The target was a helicase associated domain-containing protein from Actinomycetes, possibly a single domain of it: MVAEWVSFNVIDTERQDWARGWAKLKEYVEREGHARVPYGHREGATPLGQWVAEQRRAFTAGEMNGLRARRLEQLGMVWSLADKRFQENLEAARAYYEEHWTLWAPRTAAMLDRPVGQWLSNLRRPGALDGHPEWKTALEAVDGDWNPSWPAAWQRH

The starting design was a 65-residue helical minibinder: SPEEFVDMLEEYMAAAGYDKDALEWALRQINKFEAHLPDDPDLMKRLEALKREAEERLREIAAAQ

Predicted structure:
């Protein structure tokens, strides 16, 4: 009985805390123009920086409700800096492919003010895509032949 | 530039030897680039020569298995 009442109140508090956190993040984003909340930041009485960090942890652990993830993304939430950088460079790679019909770019190639040639070269290094099958899939969706088998003595410069 | 791409592909083919994966990749690039190449008979000749060479090397690999 007491444990049941405590569990019920904790569940109700969690739902209210999430809704409050989201609303406070929305206020922050409307004011600051981004969702990069410093860890120690309080928005009114709400410890918003800590709340945002907990959302990132939950998402990374695969524990976040998909609707909540979408609502945070709509406010400009970015789950990792690495994924943000990947998406920005991938957009440059798409633009390069549309112009050149290949991601076999010289190392010095640039597109959308990004070093797309060097970026692709880095991703071709052994182990660069380990742990990121989604990145590999995204690159292959642009050009299925983006990562050639290199003859031992050859490398495009 | 289309000429620079063909130059690079010729260098790639010279290095590819009888590496099956490299030859297959090269052939896919040749076929794709032919679909987008501007009208340039010299470049078309060079691409066709590369295509024939890649196909011949692949046939030799298949015959050796």
């Amino acid at each position: 009985m007491v444990a049941e009442w405590v569990s019920f109140n904790v569940i109700d508090t969690e739902r209210q805390d999430w809704a409050r956190g989201w609303a406070k993040l929305k206020e922050y984003v409307e004011r600051e123009g981004h969702a990069r909340v410093p860890y120690g930041h309080r928005e009114g009485a709400t410890p918003l920086g800590q709340w945002v960090a907990e959302q990132r942890r939950a998402f990374t652990a695969g524990e976040m409700n998909g609707l909540r993830a979408r609502r945070l993304e709509q406010l400009g939430m970015v789950w990792s800096l690495a994924d943000k950088r990947f998406q920005e460079n991938l957009e440059a790679a798409r633009a390069y492919y549309e112009e050149h019909w290949t991601l076999w770019a010289p190392r010095t190639a640039a597109m959308l003010d990004r070093p797309v040639g060097q970026w692709l070269s880095n991703l071709r290094r052994p182990g660069a895509l380990d742990g990121h099958p989604e990145w590999k899939t995204a690159l292959e969706a642009v050009d299925g032949d983006w990562n050639p088998s290199w003859p031992a003595a050859w490398q495009r410069h | 530039s289309p000429e620079e791409f063909v130059d690079m592909l010729e260098e790639y083919m010279a290095a590819a030897g009888y590496d099956k994966d490299a030859l297959e990749w090269a052939l896919r690039q040749i076929n794709k680039f032919e679909a987008h190449l501007p009208d340039d008979p010299d470049l078309m000749k060079r691409l066709e020569a590369l295509k024939r060479e890649a196909e011949e090397r692949l046939r030799e690999i298949a015959a050796a298995q």

The site consisted mostly of target loops, with aromatic residues and proline (Trp101, Trp104, Pro151, Trp154) beside the acidic Asp143 and Asp145. The binder faced it with helices 1 and 2. Below, residues numbered up to 65 are the binder's and all higher ones are the target's.

All structures and effects of edits were inferred from computed predictions, not measured. Each mutant was built on, and compared with, the best design so far, called the reference.

## Mutant 1: Lys32→Arg

Lys32, in helix 2, formed a salt bridge with Asp143 and a hydrogen bond to the Trp101 backbone. The mutant ranked better and became the reference. Arginine kept those interactions, packed against Trp101 and also paired with Asp145. Its broad, flat guanidinium group probably suited a spot where carboxylates adjoin an aromatic ring.

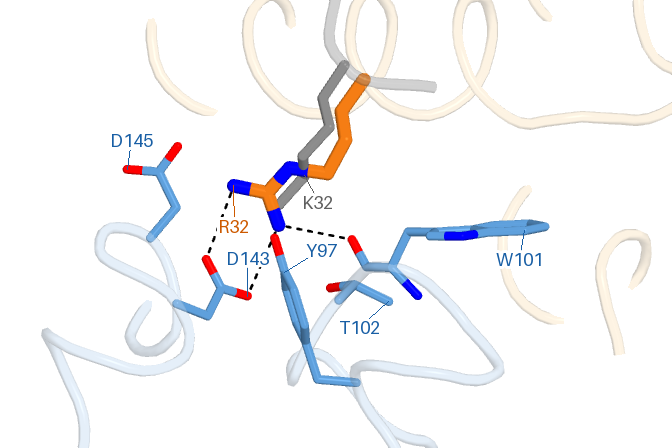
Lys32→Arg near target Trp101, Asp143 and Asp145, with the old side chain gray, the new one orange and target residues blue. The close-ups each come from a single predicted structure, whose polar contacts are dashed; only those that persist from model to model count as bonds in the text.

## Mutant 2: Gln29→Leu

Gln29, a turn earlier in helix 2, hydrogen-bonded to Asp145. This edit came out far behind in the prediction, with no reliable binding pose. Leucine cannot replace that bond, which may have mattered in this version of the interface.

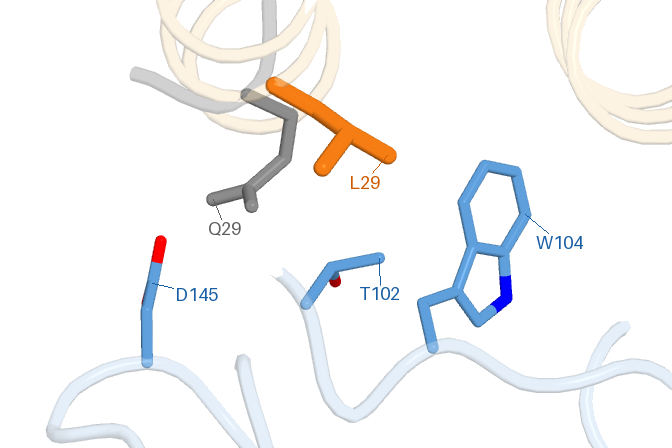
Gln29→Leu with target Thr102, Trp104 and Asp145.

## Mutant 3: Phe5→Ser, Tyr12→Gln, Arg28→Trp, Arg32→Ser

In helix 1, Phe5 lay against Thr102 and Trp104, and Tyr12 against Trp104, Pro148 and Trp154. Arg28 paired with Asp145, and Arg32 with both aspartates. The combination ranked far worse, and the complex could not be modelled confidently. Aromatic packing and charge pairing were removed together, so no single edit could be blamed.

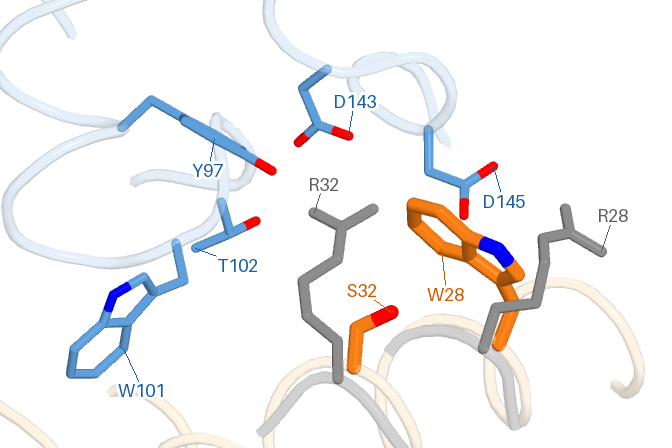
Arg32→Ser and Arg28→Trp, laid onto the reference pose, near target Trp101, Asp143 and Asp145.

## Mutant 4: Phe5→Asn, Ala22→Gln, Gln29→Leu

Phe5 packed on Thr102 and Trp104, Ala22 in helix 2 only grazed Ser149, and Gln29 bonded to Asp145. These edits were predicted to impair binding. Asn5 hydrogen-bonded to Arg156 and the His100 backbone, and Gln22 to Ser149, but Leu29 hardly reached the target. The setback was smaller than with Leu29 alone, suggesting that one or both new amides partly compensated.

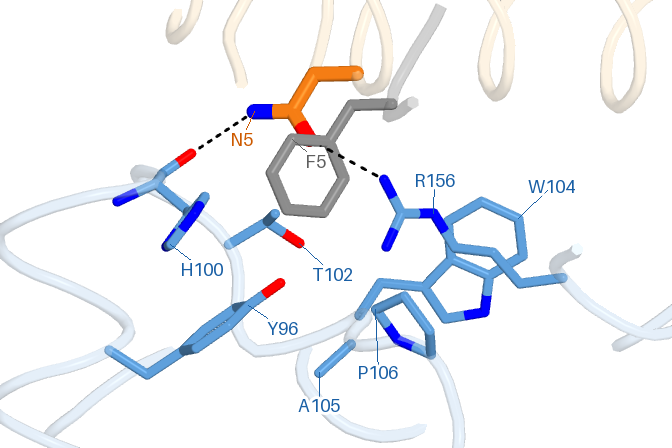
Phe5→Asn with target His100, Thr102, Trp104 and Arg156.

## Mutant 5: Tyr12→Trp, Ala22→Gly, Gln29→Lys

Tyr12 sat among Trp104, Pro148 and Trp154, Ala22 was at the edge of Ser149, and Gln29 contacted Asp145. The prediction put this mutant far behind and offered no dependable pose. Tryptophan may have been too bulky, and glycine tends to destabilize helices, but neither was tested alone.

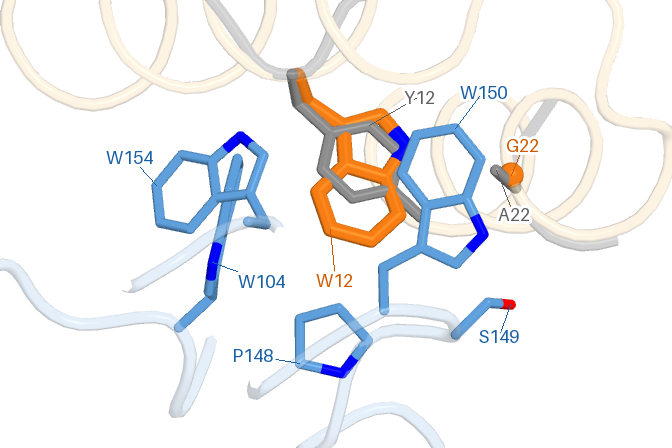
Tyr12→Trp and Ala22→Gly, laid onto the reference pose, near target Trp104, Ser149 and Trp154.

## Mutant 6: Met8→Ile

Met8, in helix 1, rested on Trp104 and Pro106. The edit was predicted to be strongly deleterious. Ile8 touched only Trp104, and Tyr12 lost Pro148, although Ala15 gained Trp154. A shorter, β-branched side chain probably could not follow the surface as flexible methionine did.

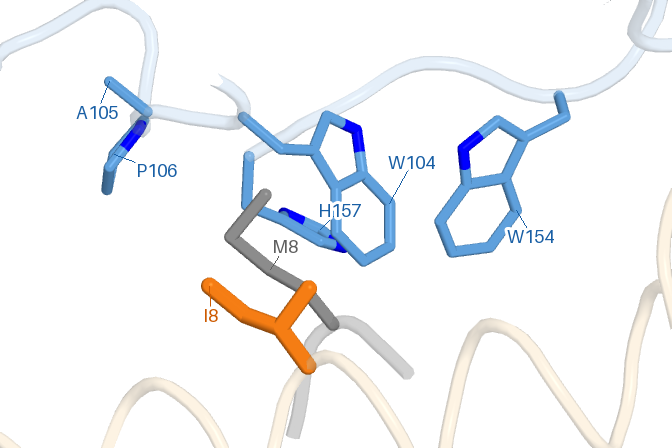
Met8→Ile with target Trp104, Pro106 and Trp154.

## Mutant 7: Phe5→Asn, Ala22→Gln, Trp25→Ala

Phe5 contacted Thr102 and Trp104, and Ala22 brushed Ser149. Trp25, in helix 2, covered Trp104, Asp145 and Pro148 and bonded to the Asp145 backbone. This mutant came out ahead in the prediction, and all three edits were carried forward.

Asn5 bonded to Arg156 and the His100 backbone. Gln22 bonded to Ser149 and the Trp150 backbone while packing on Pro151. Ala25 still touched Trp104, and Gln29 now bonded to Thr102. Removing the large ring may have let helix 2 settle differently, though the alanine was never tested alone.

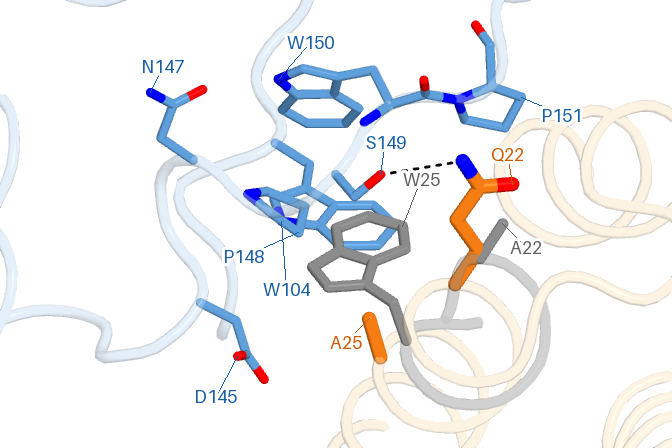
Trp25→Ala and Ala22→Gln with target Trp104, Asp145, Ser149, Trp150 and Pro151.

## Mutant 8: Met8→Asn, Arg28→Tyr, Gln29→Val

Met8 now packed on Trp104, Trp154 and Arg156, Arg28 paired with Asp145, and Gln29 contacted Thr102 and Trp104. The three edits ranked much worse, leaving the binder's placement uncertain. Losing both methionine's nonpolar surface and a salt bridge was a plausible cause.

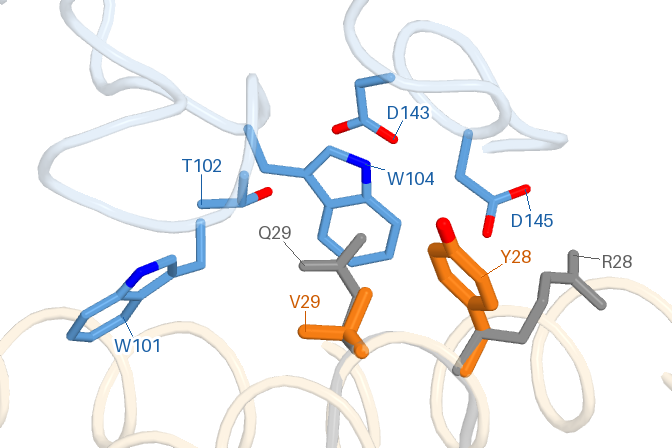
Gln29→Val and Arg28→Tyr, laid onto the reference pose, near target Thr102, Trp104 and Asp145.

## Mutant 9: Arg28→Gln

Arg28 lay against Asp145 and formed a salt bridge with it. Glutamine was predicted to impair binding. It still touched Asp145 but had no charge to pair with it, which suggested that the charge itself was useful.

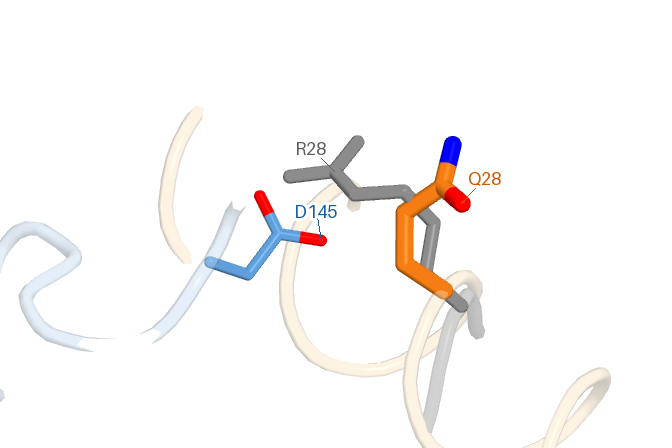
Arg28→Gln with target Asp145.

## Mutant 10: Glu4→Gln, Gln22→Glu, Gln29→His, Phe33→Tyr

Glu4 grazed Arg156, Gln22 bonded to Ser149 and Trp150, Gln29 bonded to Thr102, and Phe33 packed on Trp101 and Thr102. The mutant fell far behind in the prediction, without a trustworthy pose. Glutamate lacks glutamine's side-chain hydrogen bond donor, which was one possible cause among four simultaneous edits.

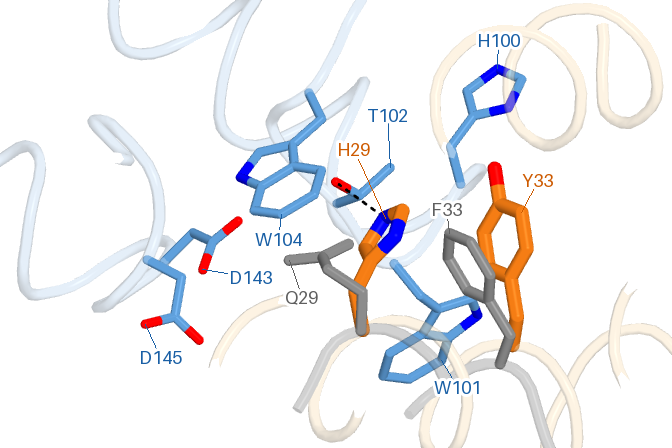
Gln29→His and Phe33→Tyr with target Trp101, Thr102 and Trp104.

## Mutant 11: Ile61→Val

Ile61, in helix 3, had no persistent contact with the target. The edit was predicted to be neutral and was not kept. Valine also stayed off the interface, consistent with the lack of effect.

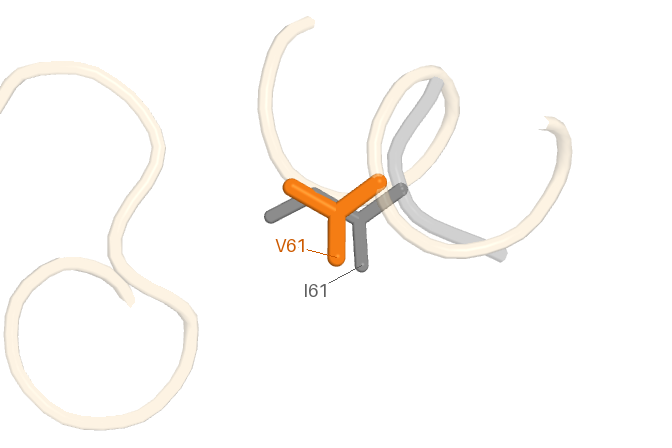
Ile61→Val, with no target residue close enough to draw.

## Mutant 12: Arg28→Thr, Arg32→Ile, Phe33→Gln

Arg28 paired with Asp145, and Phe33 lay on Trp101 and Thr102. Arg32 paired with Asp143 and both packed on and hydrogen-bonded to Tyr97 and Trp101. This set ranked far worse, and no convincing complex emerged. It stripped helix 2 of the positive charges facing the aspartates and of an aromatic contact, probably too much to lose.

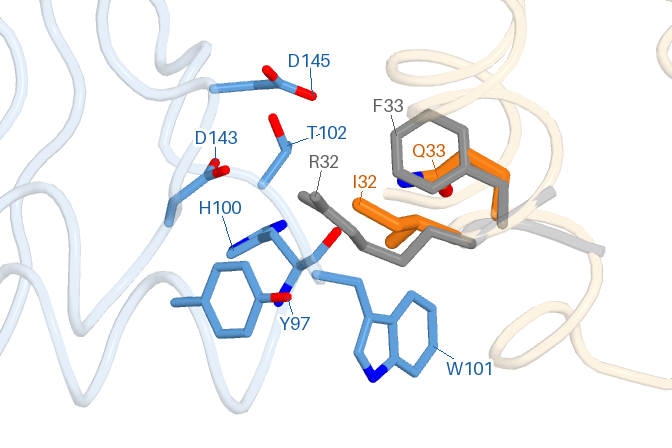
Arg32→Ile and Phe33→Gln, laid onto the reference pose, near target Tyr97, Trp101, Thr102 and Asp143.

## Mutant 13: Ala16→Phe

Ala16, in helix 1, made slight contact with Pro151. Phenylalanine was predicted to impair binding severely. The ring packed on Trp104, Trp150 and Pro151, but Tyr12 and Gln22 lost their hydrogen bonds to Ser149, and Tyr12 left Pro151. The added bulk appeared to displace neighbors that had fitted this loop better.

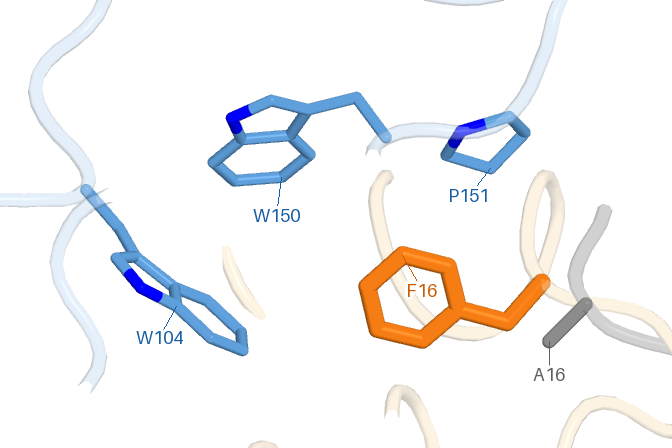
Ala16→Phe with target Trp104, Trp150 and Pro151.

## Mutant 14: Ile30→Val

Ile30 was in helix 2 but did not consistently touch the target. The mutant ranked better and became the reference. Val30 made no steady contact either, so the contacts did not explain the gain.

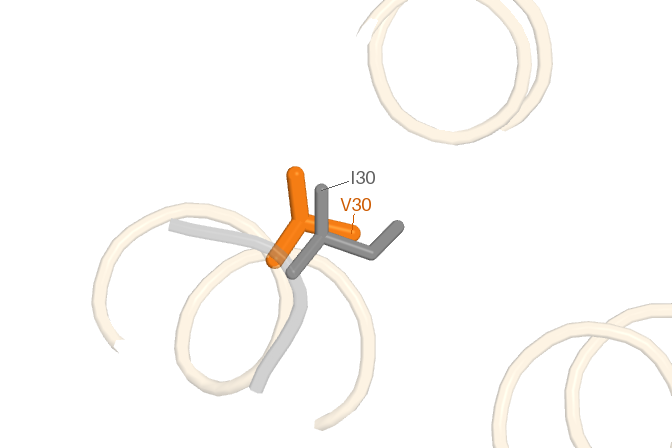
Ile30→Val, with no target residue within drawing range.

## Mutant 15: Glu3→Arg, Asp7→Ser, Asp21→Glu, Gln29→Leu

Glu3, Asp7 and Asp21 had no lasting target contacts, while Gln29 bonded to Thr102 and packed on Trp104. Together the edits were predicted to be beneficial, and all were kept. Arg3 and Ser7 stayed off the interface, Glu21 reached Ser149, and Leu29 packed on Thr102 and Trp104. Asn5 shifted its bond from the His100 backbone to the side chain.

Leu29 had fared poorly in mutants 2 and 4, when Trp25 was present and Gln29 bonded to Asp145. With Ala25, the position faced Trp104 and may have suited a nonpolar residue. Reduced negative charge on the binder could also have helped, and the contributions could not be separated.

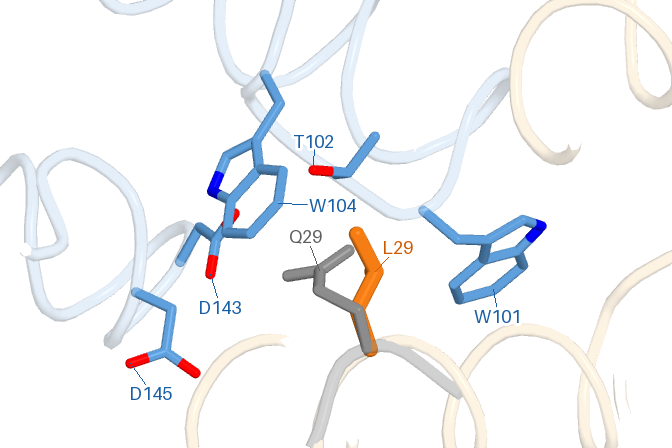
Gln29→Leu with target Trp101, Thr102 and Trp104.

## Mutant 16: Arg32→Ile

Arg32 engaged Tyr97, Trp101 and Asp143. Isoleucine came out far behind in the prediction, with no credible pose. It could supply neither the salt bridge nor the side-chain hydrogen bonds, so nonpolar bulk alone was apparently insufficient here.

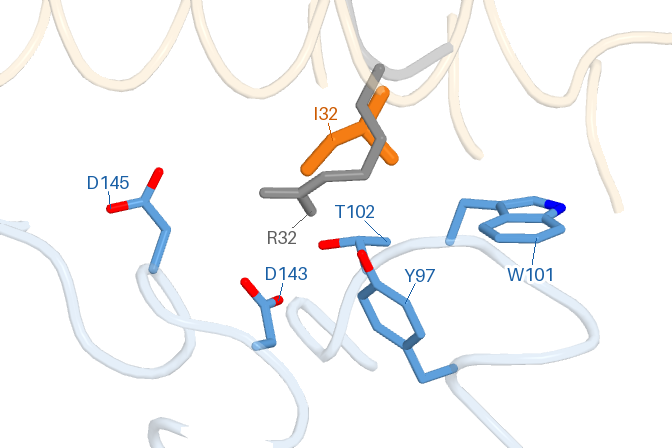
Arg32→Ile, laid onto the reference pose, near target Tyr97, Trp101 and Asp143.

## The resulting design

Mutant 15 was the best overall, ranking far above the start with a confidently predicted interface. It combined the edits of mutants 1, 7, 14 and 15: SPRENVSMLEEYMAAAGYDKEQLEAALRLVNRFEAHLPDDPDLMKRLEALKREAEERLREIAAAQ

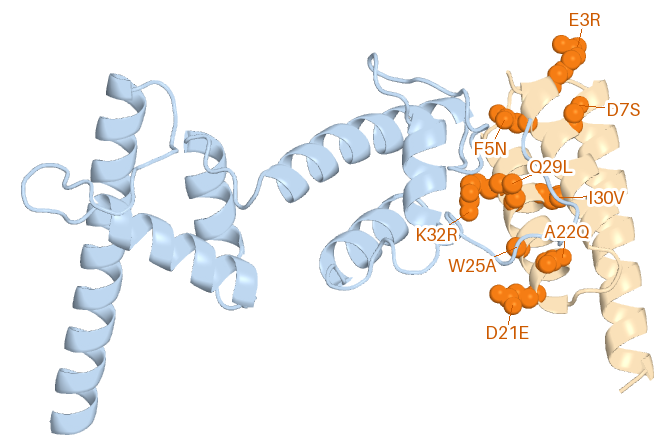
The final complex, with the target pale blue, the binder pale orange and side chains that differ from the start as orange spheres.

The predictions favored positive charge on helix 2 facing the target's aspartates, with Arg32 at Asp143, Tyr97 and Trp101, and Arg28 at Asp145. On helix 1, they favored flexible Met8 against Trp104 and Trp154, with a small residue at position 16. Tyr12 and Phe33 supplied aromatic packing throughout, although they were only replaced alongside other residues.

Asn5 near His100 and Gln22 at the Ser149 loop were favored as a set with small Ala25, and Leu29 appeared in a better design only after that change. The predictions argued against uncharged residues at 28 or 32, β-branching at 8, and bulk at 16 that disturbs the hydrogen bonds to Ser149.